Mutating an antibody Fv against a four-helix bundle copper-binding protein

The antibody covered a patch where two helices ran into loops, with several acidic side chains lying beside a histidine, a methionine and a phenylalanine. That surface belonged to a four-helix bundle copper-binding protein from the Bacteroidota/Chlorobiota group.

Target sequence: MKPLNNEIQQCIDECNACITAARICLDQHMGEPDMKKCHQLCLDCIALCTACVQMLASQSDYVNRVCAICADLCKACAEECSKFDSEVCKQCAEKCKACAESCAKMAA

Starting Fv: VH: EVQLVESGGGLVQPGGSLRLSCAASGFTLSNYAMNWVRQAPGKGLEWVGFIRDEGSGDTTEYSTSVKGRFTISRDNSKNTLYLQMNSLRAEDTAVYYCARSVARFSLSFWGQGTLVTVSS VL: DIQMTQSPSSLSASVGDRVTITCRASSSVDYLHWYQQKPGKAPKLLIYDADTLQSGVPSRFSGSGSGTDYTLTISSLQPEDFATYYCQQYSNNVITFGQGTKLEIK

A model of the two together, with the target as the first chain:
Amino acid sequence: MKPLNNEIQQCIDECNACITAARICLDQHMGEPDMKKCHQLCLDCIALCTACVQMLASQSDYVNRVCAICADLCKACAEECSKFDSEVCKQCAEKCKACAESCAKMAA
Amino acid sequence: EVQLVESGGGLVQPGGSLRLSCAASGFTLSNYAMNWVRQAPGKGLEWVGFIRDEGSGDTTEYSTSVKGRFTISRDNSKNTLYLQMNSLRAEDTAVYYCARSVARFSLSFWGQGTLVTVSS
Amino acid sequence: DIQMTQSPSSLSASVGDRVTITCRASSSVDYLHWYQQKPGKAPKLLIYDADTLQSGVPSRFSGSGSGTDYTLTISSLQPEDFATYYCQQYSNNVITFGQGTKLEIK
Repeated sequence: MKPLNNEIQQCIDECNACITAARICLDQHMGEPDMKKCHQLCLDCIALCTACVQMLASQSDYVNRVCAICADLCKACAEECSKFDSEVCKQCAEKCKACAESCAKMAA
Repeated sequence: EVQLVESGGGLVQPGGSLRLSCAASGFTLSNYAMNWVRQAPGKGLEWVGFIRDEGSGDTTEYSTSVKGRFTISRDNSKNTLYLQMNSLRAEDTAVYYCARSVARFSLSFWGQGTLVTVSS
Repeated sequence: DIQMTQSPSSLSASVGDRVTITCRASSSVDYLHWYQQKPGKAPKLLIYDADTLQSGVPSRFSGSGSGTDYTLTISSLQPEDFATYYCQQYSNNVITFGQGTKLEIK
């Protein structure tokens, strides 16, 4: 069993960090009507980043197309989360931005 | 349902001290930035200060009119925000509101206020 | 500190009128918000970040502007719109309110 290359592993790590940050942001602000769009994007990000992690680990033939969608989604999530005043929303925005950049490299 | 209830207002002499409370329900206070805003009788709104969410380190900012005299704090076990007011002056006479901010430091939810009267 | 000046300080208008209230900052601000306050009540957020309508606020309210010059517009004034309106800025860890605009309905 050979290890993944460093760029694939880094993308996996950034997707997992984005998933974690998005879950924390959802938990701390659950039910906020002013954050409905933010929360929708966080849920979508969690779903797609989870798929990206699994497909990156298995080096799926479909991974670069999935990463392209993941990059767009994480960018939108980062932009929306940056509107909010709490540290967990700030961290979510930062982690989703890093994830978007890493996924964009994998898509190229 | 989000609810904010201020208490602790009353009549106090110049130079005195008073502590206001803002009891929060329907949300976890420590997850949000919280503000105090005051309104003197017949006058406009004046921001007093805010305390950031716990994740941001509970850091505080104050208007120049109250800095050094007023202290904002939070007791997360009681889900309650406080305003400690020292060295009170006649110009501190106002209704004091607590308010929660969510986006761009807009004040999306307000309590009903508590009156502080500073008079000899 | 940034000072916020609202214009006019007061106005009277009839039901159905289009009303515009302006807010000018002494220097560029990061974020600008609008509030409505009725006598004896706490203020209510109407619009945040210049042009975003708060949930539950009627669509006759709108906001625009950037930098130092901002406007609140009520497209067709209703009797329940009698209130005082405030703008509020946020920049550099400081919140400042305008002095208010009192709107009276004839």

Numbering runs sequentially along each chain, not by an antibody scheme. At the start, VH CDR-H1 met target Q28, H29 and E32, CDR-H2 met target S86 and E87, and CDR-H3 lay along target S82 to D85 while also reaching E32 and M35. VL Q54 hydrogen-bonded to target D34. All structures and binding effects here were computed, not measured. Each step began from the best design so far, the parent sequence.

Step 1. Carrying S to K at position 56 and A to G at position 103 in VH, the antibody was probably a far weaker binder than the parent sequence. VH S56 had bonded to the target E87 backbone, and VH A103 had contacted target F84 and D85. The variant could not be placed reliably. Lysine's bulk or glycine's flexibility may have been responsible.

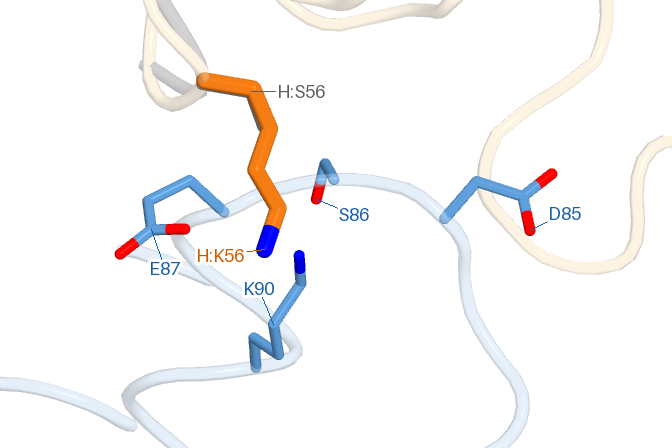
VH S56K overlaid on the earlier pose near target S86, E87 and K90, with the old side chain gray, the new one orange and target residues blue. The close-ups each come from a single predicted structure, whose polar contacts are dashed; some don't hold up in repeat predictions, and the text doesn't count them.

Step 2. With N to I at position 31 and R to L at position 104 in VH, predicted affinity declined. VH I31 rested on target H29, giving up asparagine's bond to the target Q28 backbone. VH L104 kept its main-chain bonds but lost arginine's bond to the target S82 backbone. Contacts from VH S56 to target E87 and VH V102 to target M35 also vanished. Both mutations removed hydrogen-bonding side chains, a plausible cost.

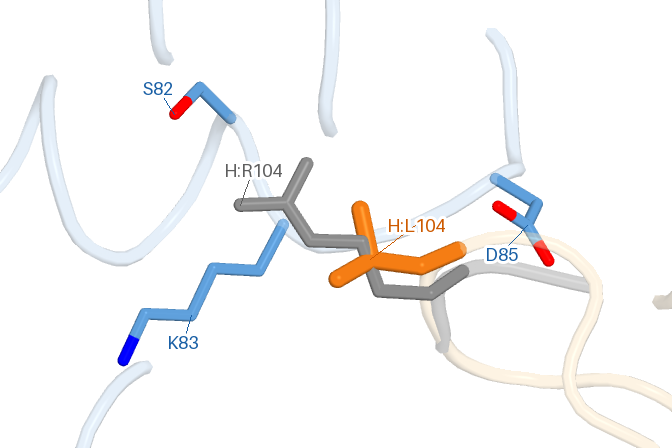
VH R104L beside target S82, K83 and D85.

Step 3. Modeling D to H at position 53 in VH suggested far poorer binding. Aspartate had sat against target S86 and bonded to the E87 backbone, whereas histidine gave no trustworthy pose. The site probably suited a compact hydrogen-bond acceptor better than a ring.

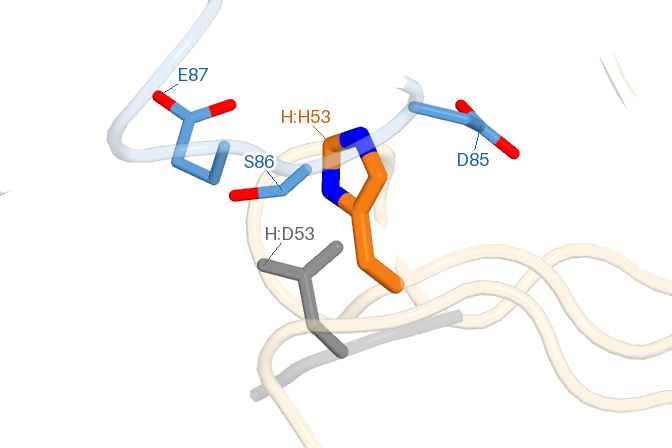
VH D53H beside target D85, S86 and E87.

Step 4. With V to I at position 102 and F to Y at position 105 in VH, the antibody was predicted to bind more strongly. Both positions kept their main-chain bonds to target D85, and the ring still lay against it. VH I102 touched target F84 but, unlike valine, not M35. The contacts did not explain the gain. Both mutations entered the parent sequence.

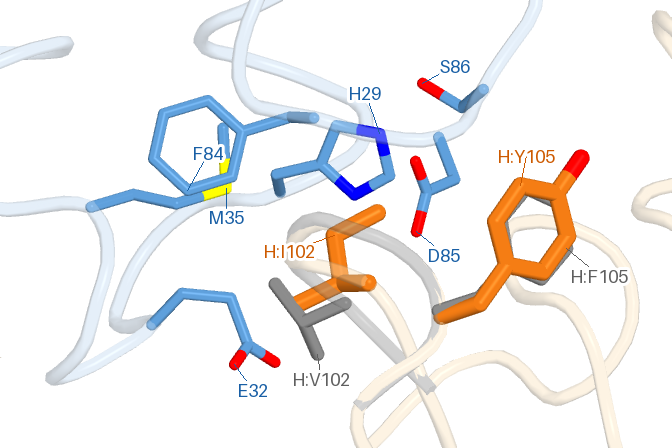
VH V102I and F105Y with target M35, F84 and D85.

Step 5. For A to Q at position 103 and Y to R at position 105 in VH, computed affinity fell sharply. VH Q103 stayed on target F84 and added a main-chain bond to D85. VH R105 kept tyrosine's contacts with target D85 but formed no salt bridge. Meanwhile VH I102 left target F84 and VH R104 lost its backbone bond to target K83, suggesting a less well seated loop.

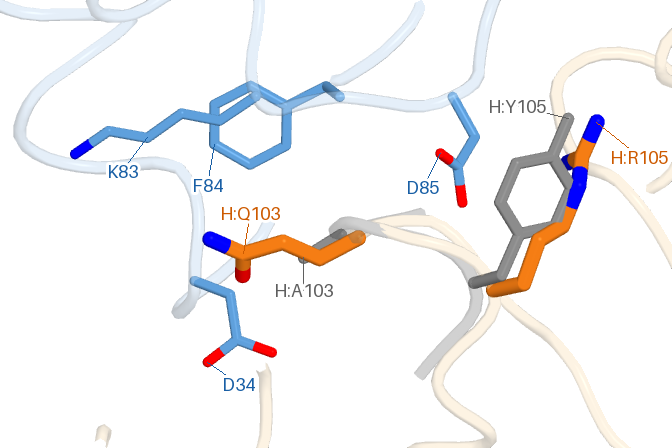
VH A103Q and Y105R with target K83, F84 and D85.

Step 6. Evaluating S to D at position 56 and Y to V at position 105 in VH gave much poorer predicted binding. Serine had only grazed target S86 and E87, while aspartate put a negative charge near E87. VH V105 kept its main-chain bond to target D85 but lost the ring's packing, and the antibody shifted. Repulsion and lost packing may both have contributed.

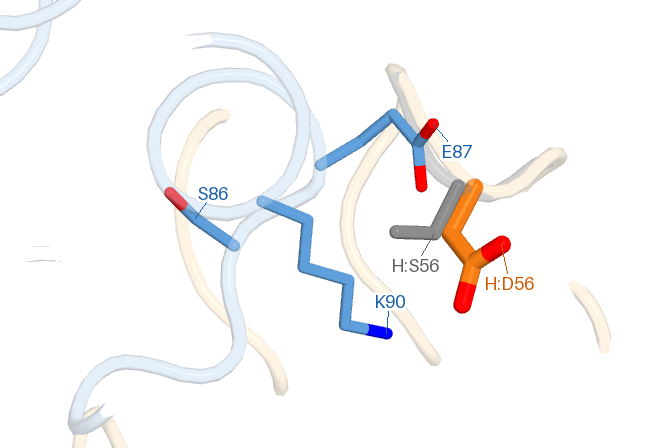
VH S56D near target S86, E87 and K90.

Step 7. Carrying D to T at position 53 and R to E at position 104 in VH, the antibody was expected to bind far more weakly. The old residues had engaged target S86 and E87, and K83 and D85, respectively. No dependable complex emerged. Losing VH D53 again was one suspect, and adding an acid near target D85 was another.

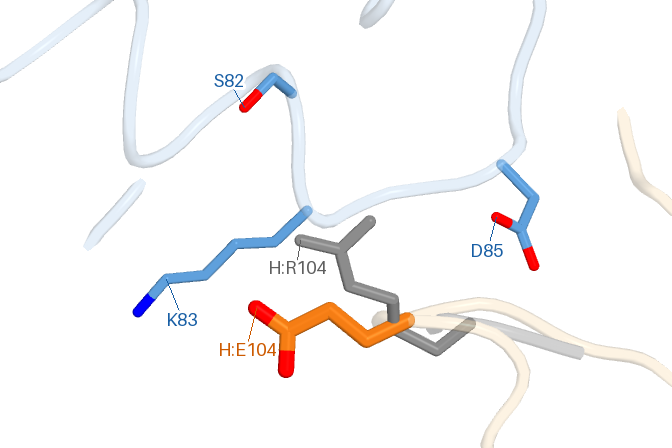
VH R104E near target S82, K83 and D85.

Step 8. For A to R at position 103 in VH, predicted affinity stayed about level. Arginine kept alanine's contact with target F84 and added hydrogen bonds to the target D34 backbone and to D85. Ordering and desolvating a long charged side chain may have offset them. The parent sequence stood.

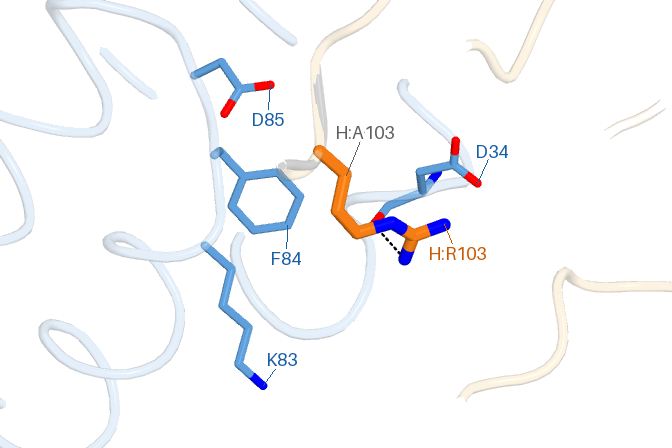
VH A103R with target D34, F84 and D85.

Step 9. Modeling G to A at position 55 and Y to Q at position 105 in VH suggested poorer binding. Alanine pressed against target E87, which glycine had merely brushed, and VH I102 reached target H29. However, glutamine lost the ring's packing on target D85, and VH R104 lost its backbone bond to target K83. Those losses may have outweighed the gains.

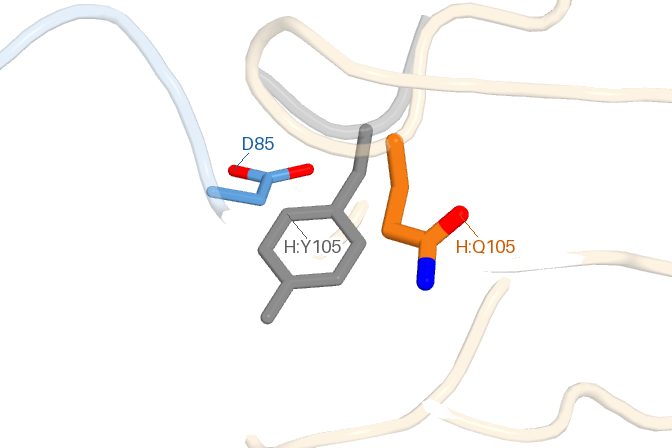
VH Y105Q beside target D85.

Step 10. With Y to F at position 32 in VH, the antibody was predicted to be a weaker binder. The ring still lay against target H29 and E32, but both hydrogen bonds disappeared. VH I102 gained contact with target M35, apparently too little to replace what the hydroxyl had provided.

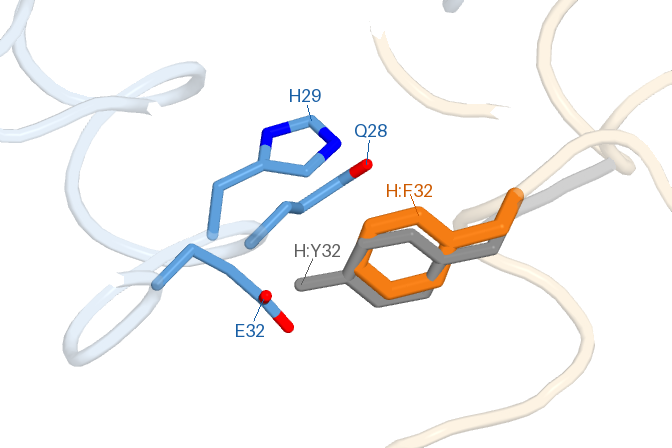
VH Y32F with target Q28, H29 and E32.

Step 11. For S to T at position 106 in VH and Q to E at position 54 in VL, expected affinity dropped steeply. VH S106 had made no steady contact, while VL Q54 had bonded to target D34. The variant's placement was uncertain. Glutamate facing aspartate was a likely liability, though threonine could also have disturbed CDR-H3.

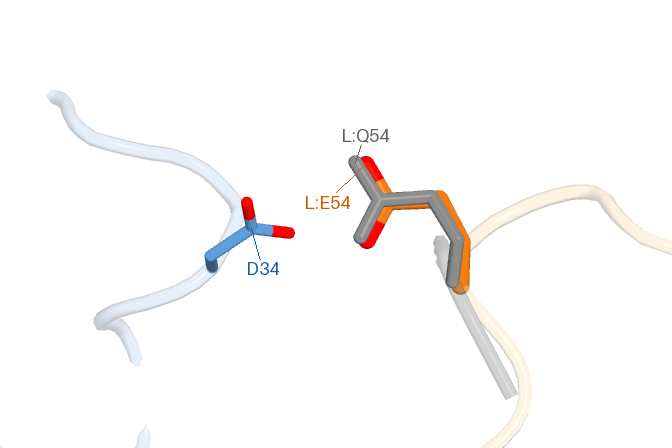
VL Q54E overlaid on the earlier pose beside target D34.

Step 12. Modeling R to K at position 100 in VH suggested better binding. Both residues formed a salt bridge with target E32, and the bond from VL Q54 to target D34 was lost, so the contacts offered no clear reason. Perhaps the smaller charged group fitted more easily. VH K100 joined the parent sequence.

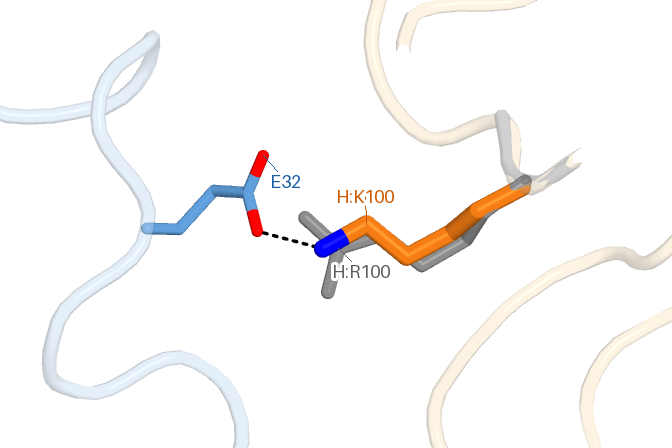
VH R100K beside target E32.

Step 13. Carrying A to M at position 33 and S to A at position 56 in VH, the antibody was predicted to bind much like the parent sequence. Methionine brushed target D85 from a previously uninvolved position, while VH A56 gave up serine's bond to target E87. Bonds from VH Y32 to target H29 and VL Q54 to target D34 returned, possibly compensating. Neither mutation was kept.

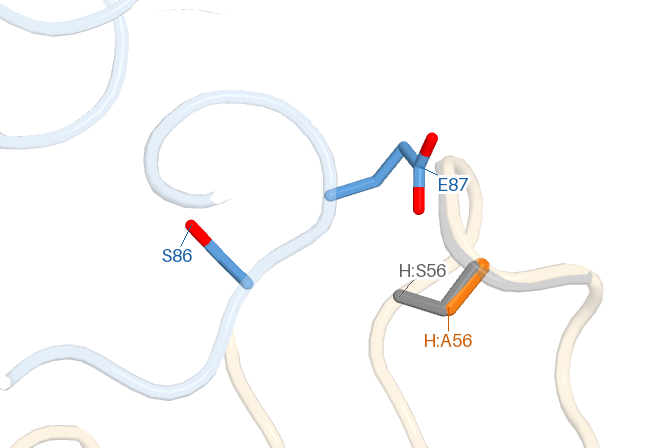
VH S56A near target S86 and E87.

Step 14. For S to A at position 56 and A to R at position 103 in VH, computed affinity showed no real change. VH A56 again lacked the bond to target E87. VH R103 stayed on target F84, added a main-chain bond to D85 and formed a salt bridge with D34, which also gained bonds from VH S108 and VL Q54. VH R104 lost its bond to target S82. Gains and losses may have canceled, and the parent sequence remained.

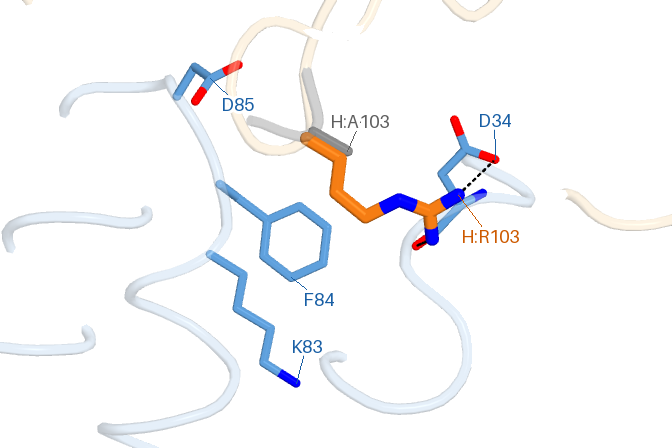
VH A103R among target D34, K83, F84 and D85.

Step 15. Modeling S to K at position 101 in VH pointed to poorer binding. Serine had made no steady contact, and lysine only skimmed target D85 without forming a salt bridge. Other antibody residues gained contacts with target H29, D34 and M35, so the cost may have come from loop strain or an unpaired charge.

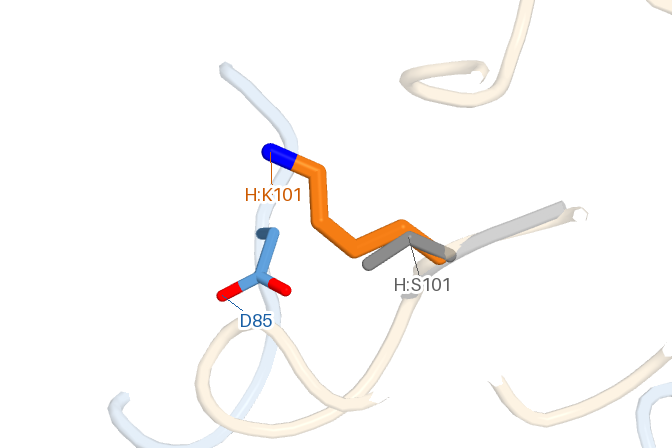
VH S101K near target D85.

Step 16. With A to R at position 103 in VH and T to S at position 52 in VL, the antibody was expected to be a stronger binder. Where alanine had touched only target F84, arginine also bonded to D85 and formed a salt bridge with D34. VH S108 and VL Q54 bonded to target D34 too, VH Y32 settled against target E32, and VH R104 released target S82. Neither residue at VL position 52 made steady contact. Since VH R103 had brought no net gain in steps 8 and 14, it could not take sole credit. Both mutations were carried forward.

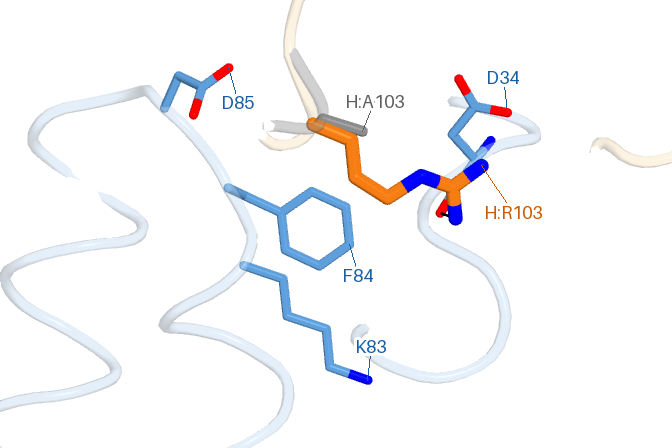
VH A103R alongside target D34, F84 and D85.

Step 17. For K to R at position 100 and R to L at position 104 in VH, predicted affinity declined. The salt bridge to target E32 and the contacts with target K83 and D85 all survived, leaving the drop unexplained. It did agree with step 12, which favored lysine, and step 2, which also included this leucine.

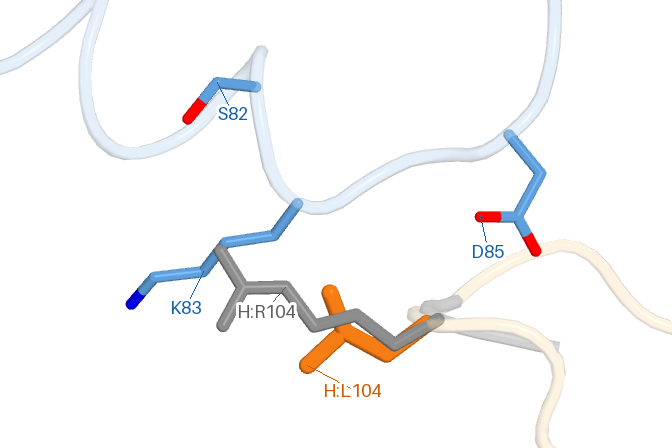
VH R104L with target S82, K83 and D85.

The best design came from step 16, with far better predicted binding than the start and a confidently modeled interface. It carried VH K100, I102, R103 and Y105, plus VL S52.

Final Fv: VH: EVQLVESGGGLVQPGGSLRLSCAASGFTLSNYAMNWVRQAPGKGLEWVGFIRDEGSGDTTEYSTSVKGRFTISRDNSKNTLYLQMNSLRAEDTAVYYCAKSIRRYSLSFWGQGTLVTVSS VL: DIQMTQSPSSLSASVGDRVTITCRASSSVDYLHWYQQKPGKAPKLLIYDADSLQSGVPSRFSGSGSGTDYTLTISSLQPEDFATYYCQQYSNNVITFGQGTKLEIK

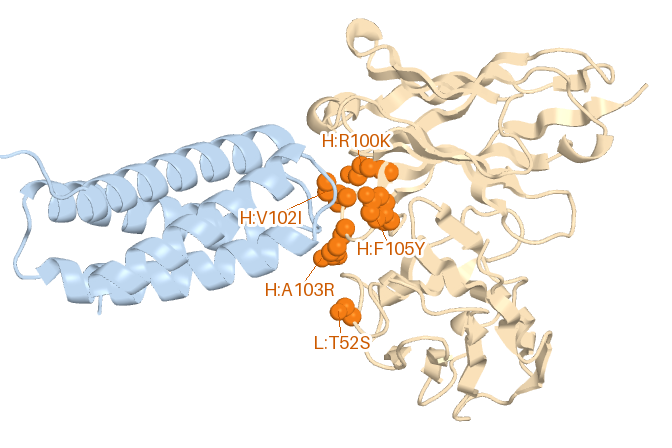
The final complex, with the target pale blue, the antibody pale orange and side chains differing from the start as orange spheres.

Overall, the predictions favored a CDR-H3 whose main chain at VH positions 102 to 105 bonded to target D85, with isoleucine at 102 against target F84, arginine at 104 on target K83 and an aromatic ring at 105. Those side-chain preferences came from paired mutations. Single mutations gave firmer support to lysine at VH 100 opposite target E32, tyrosine at VH 32 bonding to target H29 and E32, and aspartate at VH 53 beside target S86 and E87. Target D34 accommodated arginine at VH 103 and neutral glutamine at VL 54, while VH 56 seemed best kept small and uncharged.

The predictions disfavored variants that put new acids near target D34, D85 or E87, or swapped the polar side chains at VH 31 and 104 for hydrophobic ones. Positive charge was no general remedy for this acidic surface either, since variants with lysine at VH 56 or 101, or arginine at VH 105, all fared worse.